# Tuning a minibinder against a pilus chaperone

The target was a fimbria/pilus periplasmic chaperone from the Enterobacter cloacae complex.

Target sequence: MIQSWIETEDGKKSDNFILTPPLFVSKPSSENTIRISYIGDGEAAGKETIFYLNSKAIPSLEKKDMDGKNVLQIAVLSRIKLIYRPNGIYGSSLDAYKKLQFLPVLGGMQVKNPTPYFITLINFKINNEKVSTHMFSPYSTTLVPFVKHDKIINLSFQSVNDFGGNSPVTSVKL

Starting binder: MIVKVLDLEVNDEFIKLRAKLSFPDGKVRIVDFPLNIPNKPSGYEDKEFEVNDDIRVRARLEYVKVDDGINITFIAEQEILY

Backbone model:
């Protein structure tokens, strides 16, 4: 059985979407389609807003290695981003990562996203050392922690596009 | 993500579970839980890790004591980071 719902960024259930179907039984190794319809009155104009699609998969209840007293249940949950993009926002989502501004500071690197788009960087390296994937909110300034005390002299990354594809590697010398 | 329980041992003192988590890119992670069962009606243990830069996994093993046994739940949550 699969149950799906949408949350706002702060983890509350959103009433601004309809999922069709919100609950269904899935066969093993099958694909199923969930339609997501926005029914709200609009989000903040001029920038993207983030939501999260959650999916909970519970197989039919089955006892495993039990002597009739103990029950094992397995649940698999998936959480993925759901980006609302209003009409008429400035620029290009595909090229937004090119606008990121990087400033080494005490404790890491300040990253300014001057665009109306969420920008996710993967394969992110500072001084050739891998750092965790980061997402930068529209019009934000975010500190990426980097505690190695050598001066930050370079970084590299790829960005994820609207379809889950990767940009070319971007290299920046500071 | 596909979950397969490789081993499960349950007695009055602990739950031992070993699970194999399989991901679409062919990556595999083994998760082991020794979970002590104190004199409480329920309990849990969490583990968290990342698979590449792409997925954050939270795995939880929890139990609830019932009249005639123990209900055990293994929960694997994947958050897609990209």

Every structure and outcome here was computed by a prediction model rather than measured.

## Around the target's L72

Round 1 introduced L17Y into the binder's second strand, and the verdict for predicted binding was essentially no change. The leucine had only grazed the target's L72, whereas the larger tyrosine packed against it. Meanwhile, the binder's V5 lost its contact with the target's I74, so gain and loss may have cancelled. The starting design remained the template, the best design so far and the base for the next substitution.

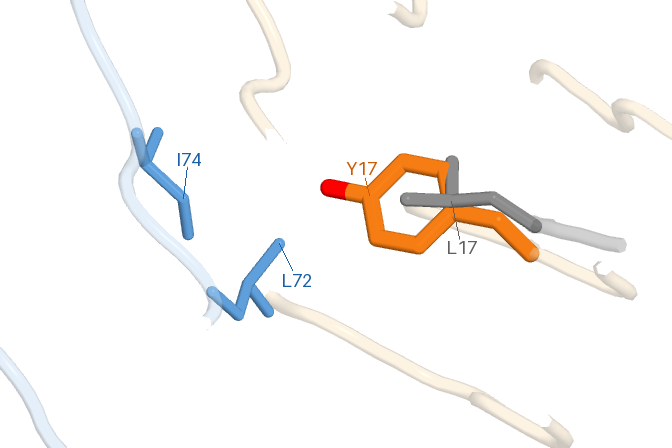
L17Y beside the target's L72 and I74, with the old side chain in gray, the new one in orange and target residues in blue. These views use one predicted model apiece and draw its polar contacts as dashes; the text goes by what most predictions agree on, which may be fewer bonds.

In round 2, V5Q was checked in silico and looked like a severe downgrade. The valine, in the binder's first strand, had rested against the target's K64, L72 and I74. With glutamine there, the binder could no longer be placed reliably on the target. A longer, polar side chain probably suited this largely hydrophobic patch poorly, and the valine stayed.

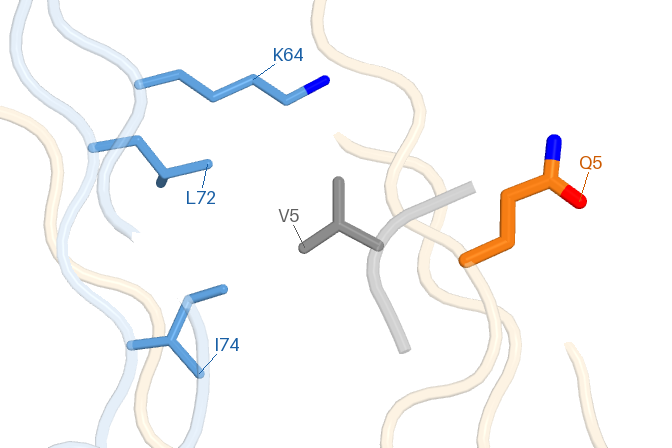
V5Q with the target's K64, L72 and I74.

Round 3 made I72V in the binder's sixth strand, with no real effect on affinity expected. Both residues formed backbone hydrogen bonds with the target's V71 and Q73 and leaned on its L72. Valine is one carbon smaller but similarly branched and at home in a strand, which may explain the tolerance. The substitution was not kept.

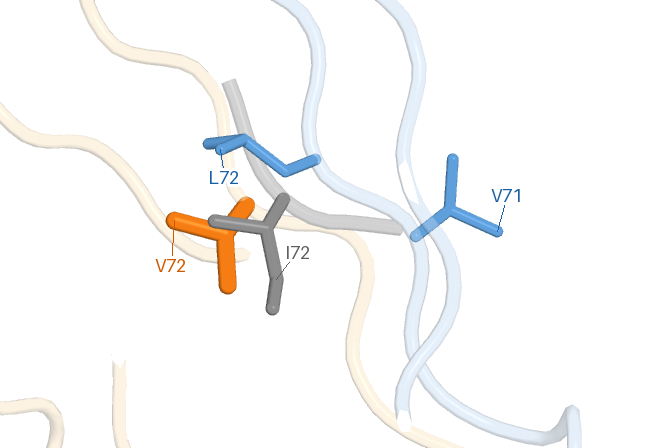
I72V next to the target's V71 and L72.

## Near the target's R79 and K130

The binder from round 4, carrying E77K, roughly matched the template in modelled binding. The glutamate, also in the sixth strand, had lain against the target's L77. Lysine kept that contact and reached the target's R79 too, but this brought positive charges close together. Repulsion may have offset the extra packing, and the template was unchanged.

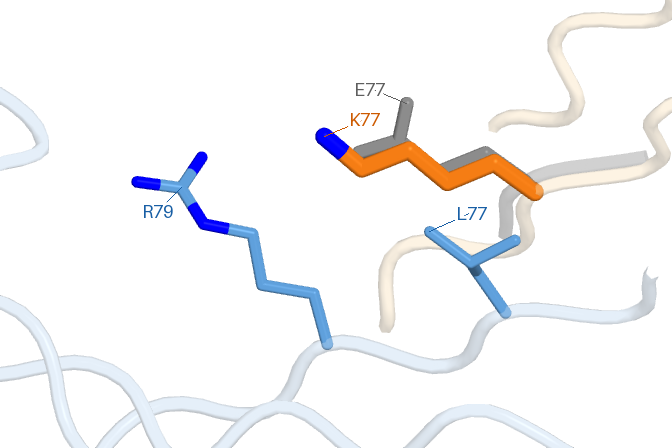
E77K alongside the target's L77 and R79.

Round 5 combined Q78N, E79D and L81E, a set that stood far below the template in predicted binding. The binder's Q78 had paired with the backbone of the target's L77 and R79, while touching and hydrogen bonding to S78 between them. The binder's E79 had packed against the target's R79, and its L81 had met the target's T133 and made a backbone hydrogen bond to the target's K81.

The variant gave no dependable bound structure and was dropped. Shortening the strand's side chains or putting a charge in place of leucine could each have hurt, but their effects could not be separated.

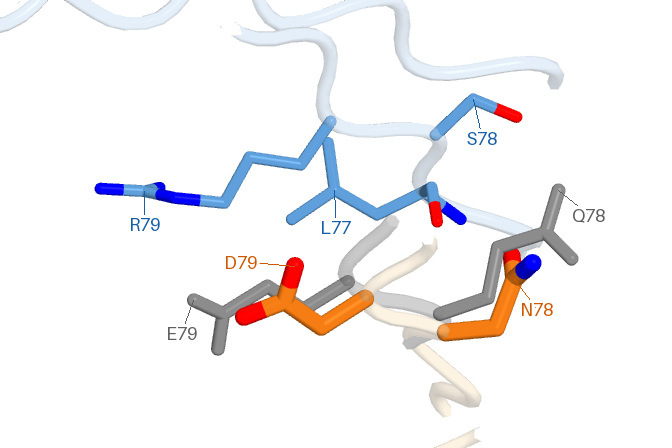
Q78N and E79D with the target's L77, S78 and R79.

When round 6 introduced E50H, D53L and E79N, the computed verdict was a large impairment of binding. The binder's E50, in the fourth strand, had only brushed the target's S132, and its E79 had rested on the target's R79. Its loop residue D53 had been more involved, forming a salt bridge with the target's K130 and hydrogen bonds with the target's N123 backbone and T133.

No trustworthy pose emerged, and the set was discarded. Leucine cannot form a salt bridge, which made D53L a plausible suspect, although it was never tested alone.

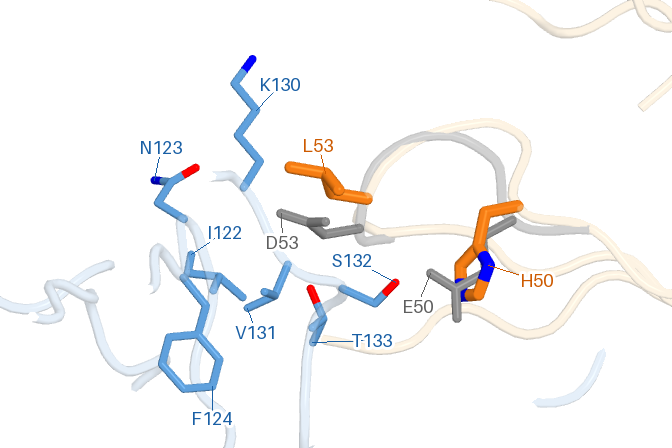
D53L and E50H near the target's N123, K130, S132 and T133.

## The binder's C-terminus

Round 7 checked Y82R, at the very end of the binder, and it looked like a major upgrade in predicted affinity. Tyrosine had simply packed against the target's V160. Arginine kept that contact and added one with the target's I122. It also hydrogen bonded to the target's G164 backbone and N166, while its own backbone bonded to the target's K81.

Arginine has a flexible hydrocarbon stem tipped with hydrogen bond donors, which probably suited a site where nonpolar side chains sit beside oxygen acceptors. This design became the template.

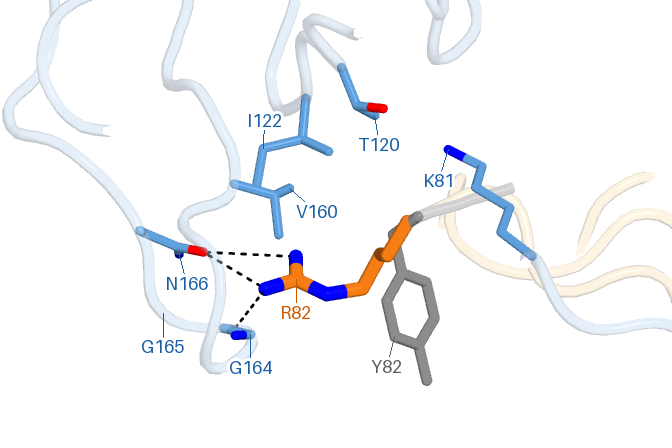
Y82R among the target's K81, I122, V160, G164 and N166.

The expected effect on affinity of round 8, with D53N, I80V and R82L, was detrimental. The binder's neutral N53 kept its backbone bond to the target's T133 but lost the salt bridge to K130. Its V80 preserved backbone pairing with the target's R79 and gained packing against the target's I80. Its L82 still engaged the target's K81 and V160, but no longer I122, G164 or N166. The lost polar interactions at either end of this set could explain the decline, and it was not adopted.

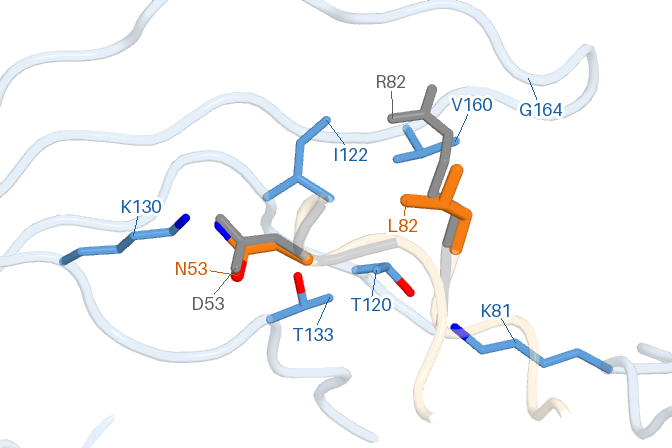
R82L and D53N with the target's K81, I122, K130, T133, V160 and G164.

## Across the binder's strands

Carrying F14W, the binder from round 9 about equalled the template in computed binding. Neither the phenylalanine nor the bulkier tryptophan at this second-strand position made a lasting contact with the target, so there was probably little to gain or lose. The template kept its phenylalanine.

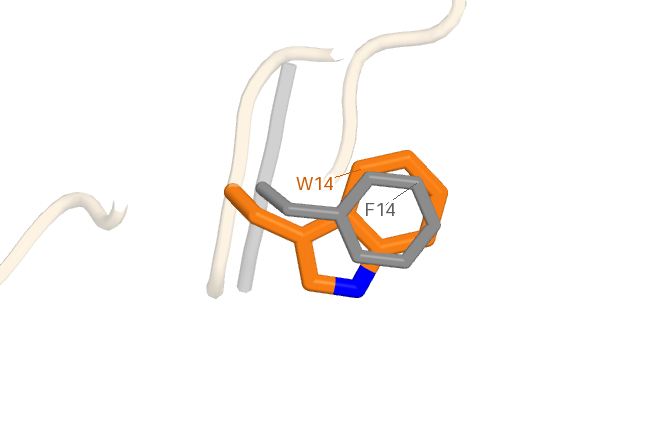
F14W, with no target residue close enough to be drawn.

Round 10's substitution, F74L, stood about level with the template in the predictions. This sixth-strand residue hydrogen bonded to the target's Q73 and A75, backbone to backbone, and leucine did the same. The aromatic ring seemed unnecessary for that pairing, but the change was not carried forward.

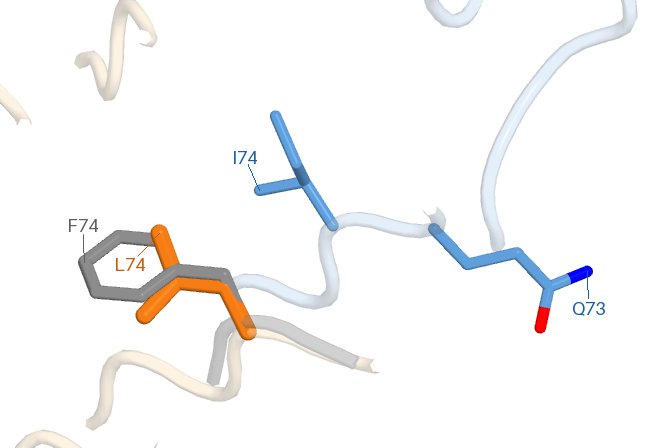
F74L beside the target's Q73 and I74.

With D7K, N71H and I80N introduced in round 11, the verdict for modelled binding was little change. Binder position 7, in the first strand, had no persistent target contact with either charge. In the sixth strand, H71 settled against the target's V71, which asparagine had only skimmed, and N80 kept the backbone bond to the target's R79 while packing against the target's I80. The binder's D53 also gained contact with the target's I122. The contacts did not explain why this added packing brought no benefit, and the template stayed as it was.

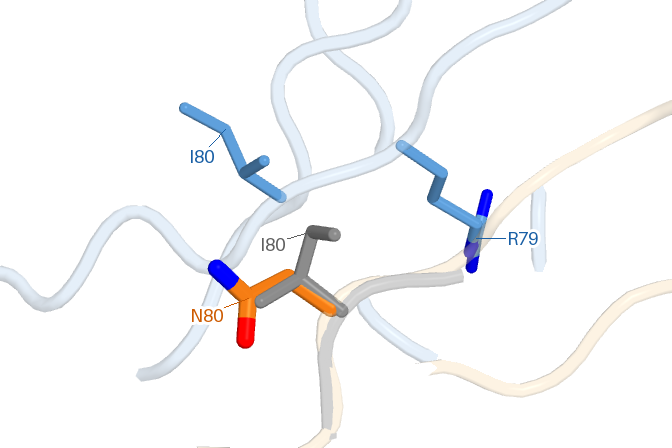
The binder's I80N with the target's R79 and I80.

Round 12 checked L17I, I70S and L81H in silico, and together they looked like a steep downgrade. The binder's I17 made fuller contact with the target's L72, and its S70 retained the backbone hydrogen bonds to the target's N70 and V71. In the tail, H81 stayed bonded to the target's K81 but lost leucine's packing against T133, and the neighboring R82 lost its own backbone bond to K81.

A loosened tail was one possible cause. Serine also favors strands less than isoleucine does, so the histidine could not be singled out. None of the substitutions was kept.

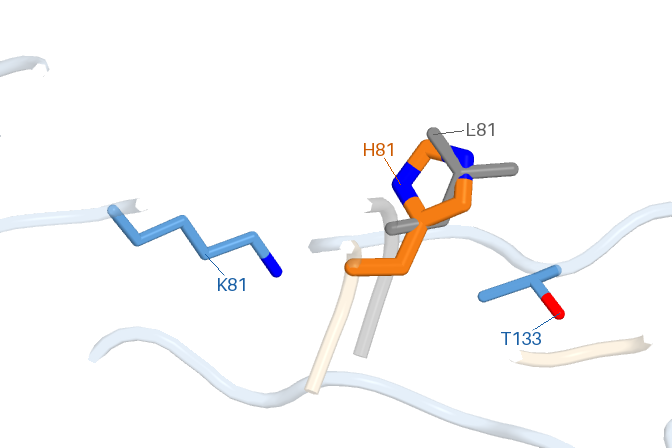
L81H near the target's K81 and T133.

For round 13's I70E, I72M and E77F, all in the sixth strand, the predicted effect on affinity was strongly detrimental. The binder's I70 and I72 had made backbone hydrogen bonds along the target's N70, V71 and Q73. Its I72 had also packed against the target's L72, and its E77 against the target's L77.

The variant's position on the target was too uncertain to reveal new contacts. Replacing the branched isoleucines may have unsettled the strand pairing, though the bulky phenylalanine could also have contributed. The template was retained.

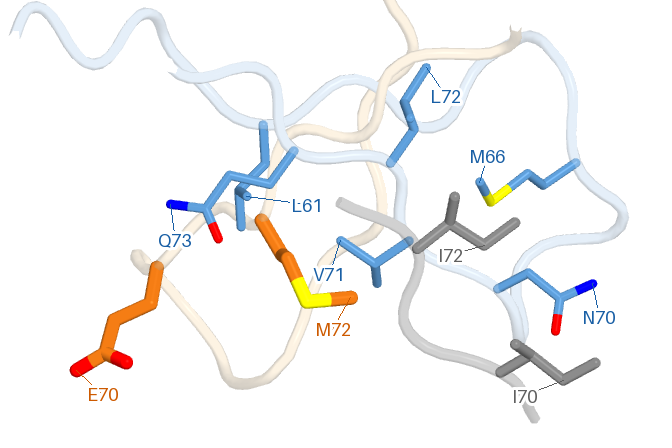
I72M and I70E, laid onto the template's pose, with the target's M66, N70, V71, L72 and Q73.

In round 14, the binder carrying V10A, E50D and I75T outperformed the template in predicted binding. In the first strand, A10 made a backbone hydrogen bond to the target's N70, which valine had hardly reached. In the sixth, T75 packed against the target's A75, where isoleucine had only grazed A75 and L77. The shorter D50 gave up a hydrogen bond to the target's S132, while the binder's D53 and E77 gained packing against the target's I122 and R79, respectively.

Smaller side chains may have let the binder settle more snugly, but the credit belonged to the whole set. It became the new template.

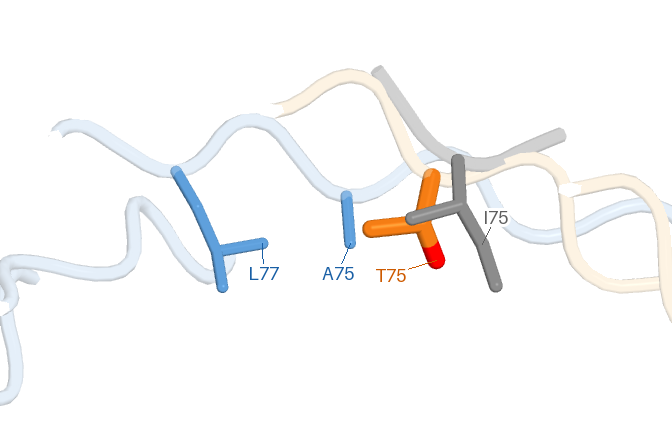
I75T beside the target's A75 and L77.

Round 15's set, V5I, T75K and R82M, fell far short of that template in computed binding. The binder's I5 kept valine's contacts with the target's L72 and I74 and added K64, whereas its K75 scarcely reached the target's A75. Its M82 still lay against the target's V160 but lost the hydrogen bonds to K81, G164 and N166. Methionine offers length without arginine's polar tip, a likely contributor to the drop, although the other substitutions may have shared in it. The set was rejected.

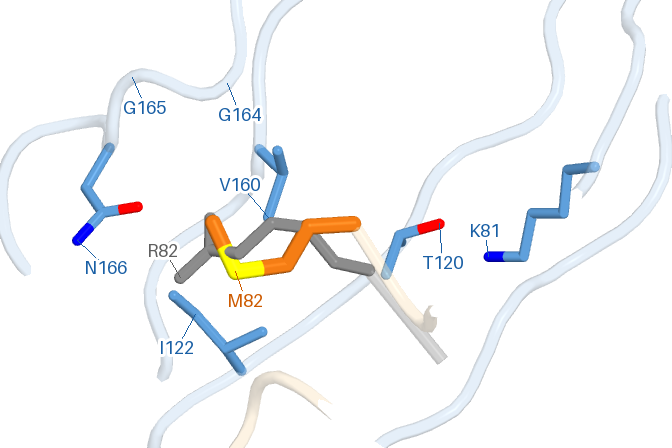
R82M among the target's K81, I122, V160, G164 and N166.

## What this chaperone wants from a binder

The best design came from round 14. It carried V10A, E50D, I75T and Y82R, had a confidently modelled interface, and was predicted to bind far better than the start.

Final binder: MIVKVLDLEANDEFIKLRAKLSFPDGKVRIVDFPLNIPNKPSGYEDKEFDVNDDIRVRARLEYVKVDDGINITFTAEQEILR

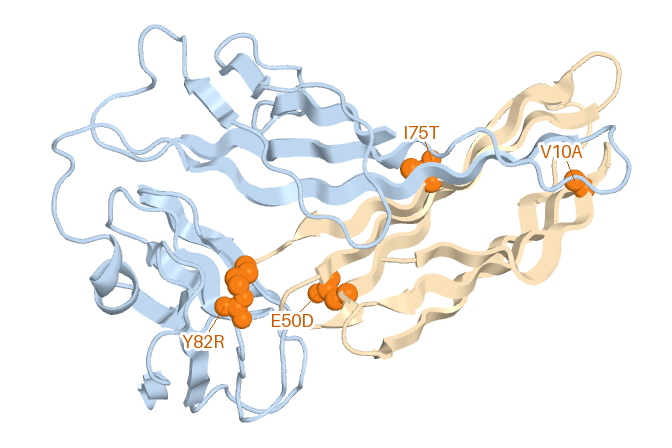
The whole final complex, with the target in pale blue, the binder in pale orange and side chains that differ from the start as orange spheres.

The predictions favored a binder whose residues 70 to 80 paired, backbone to backbone, with the target's strand from V71 to R79. Side chains there had some latitude, since I72V, F74L and E77K were each tolerated. Beside that strand, they favored hydrophobic binder residues V3, V5 and L8 covering the target's L72, I74 and V76. Alanine at 10, aspartate at 50 and threonine at 75 were favored as a group.

The clearest gain came from arginine at binder position 82, packing against the target's V160 and hydrogen bonding to its G164 and N166. An acidic residue at 53, facing the target's K130, also appeared useful, as did isoleucine at 70, glutamine at 78, glutamate at 79 and leucine at 81, though that evidence came only from combined substitutions. The predictions argued directly against polar glutamine at binder position 5 and, more tentatively, against polar replacements at 70 or 81, removing the charge at 53, or trading R82 for a nonpolar side chain.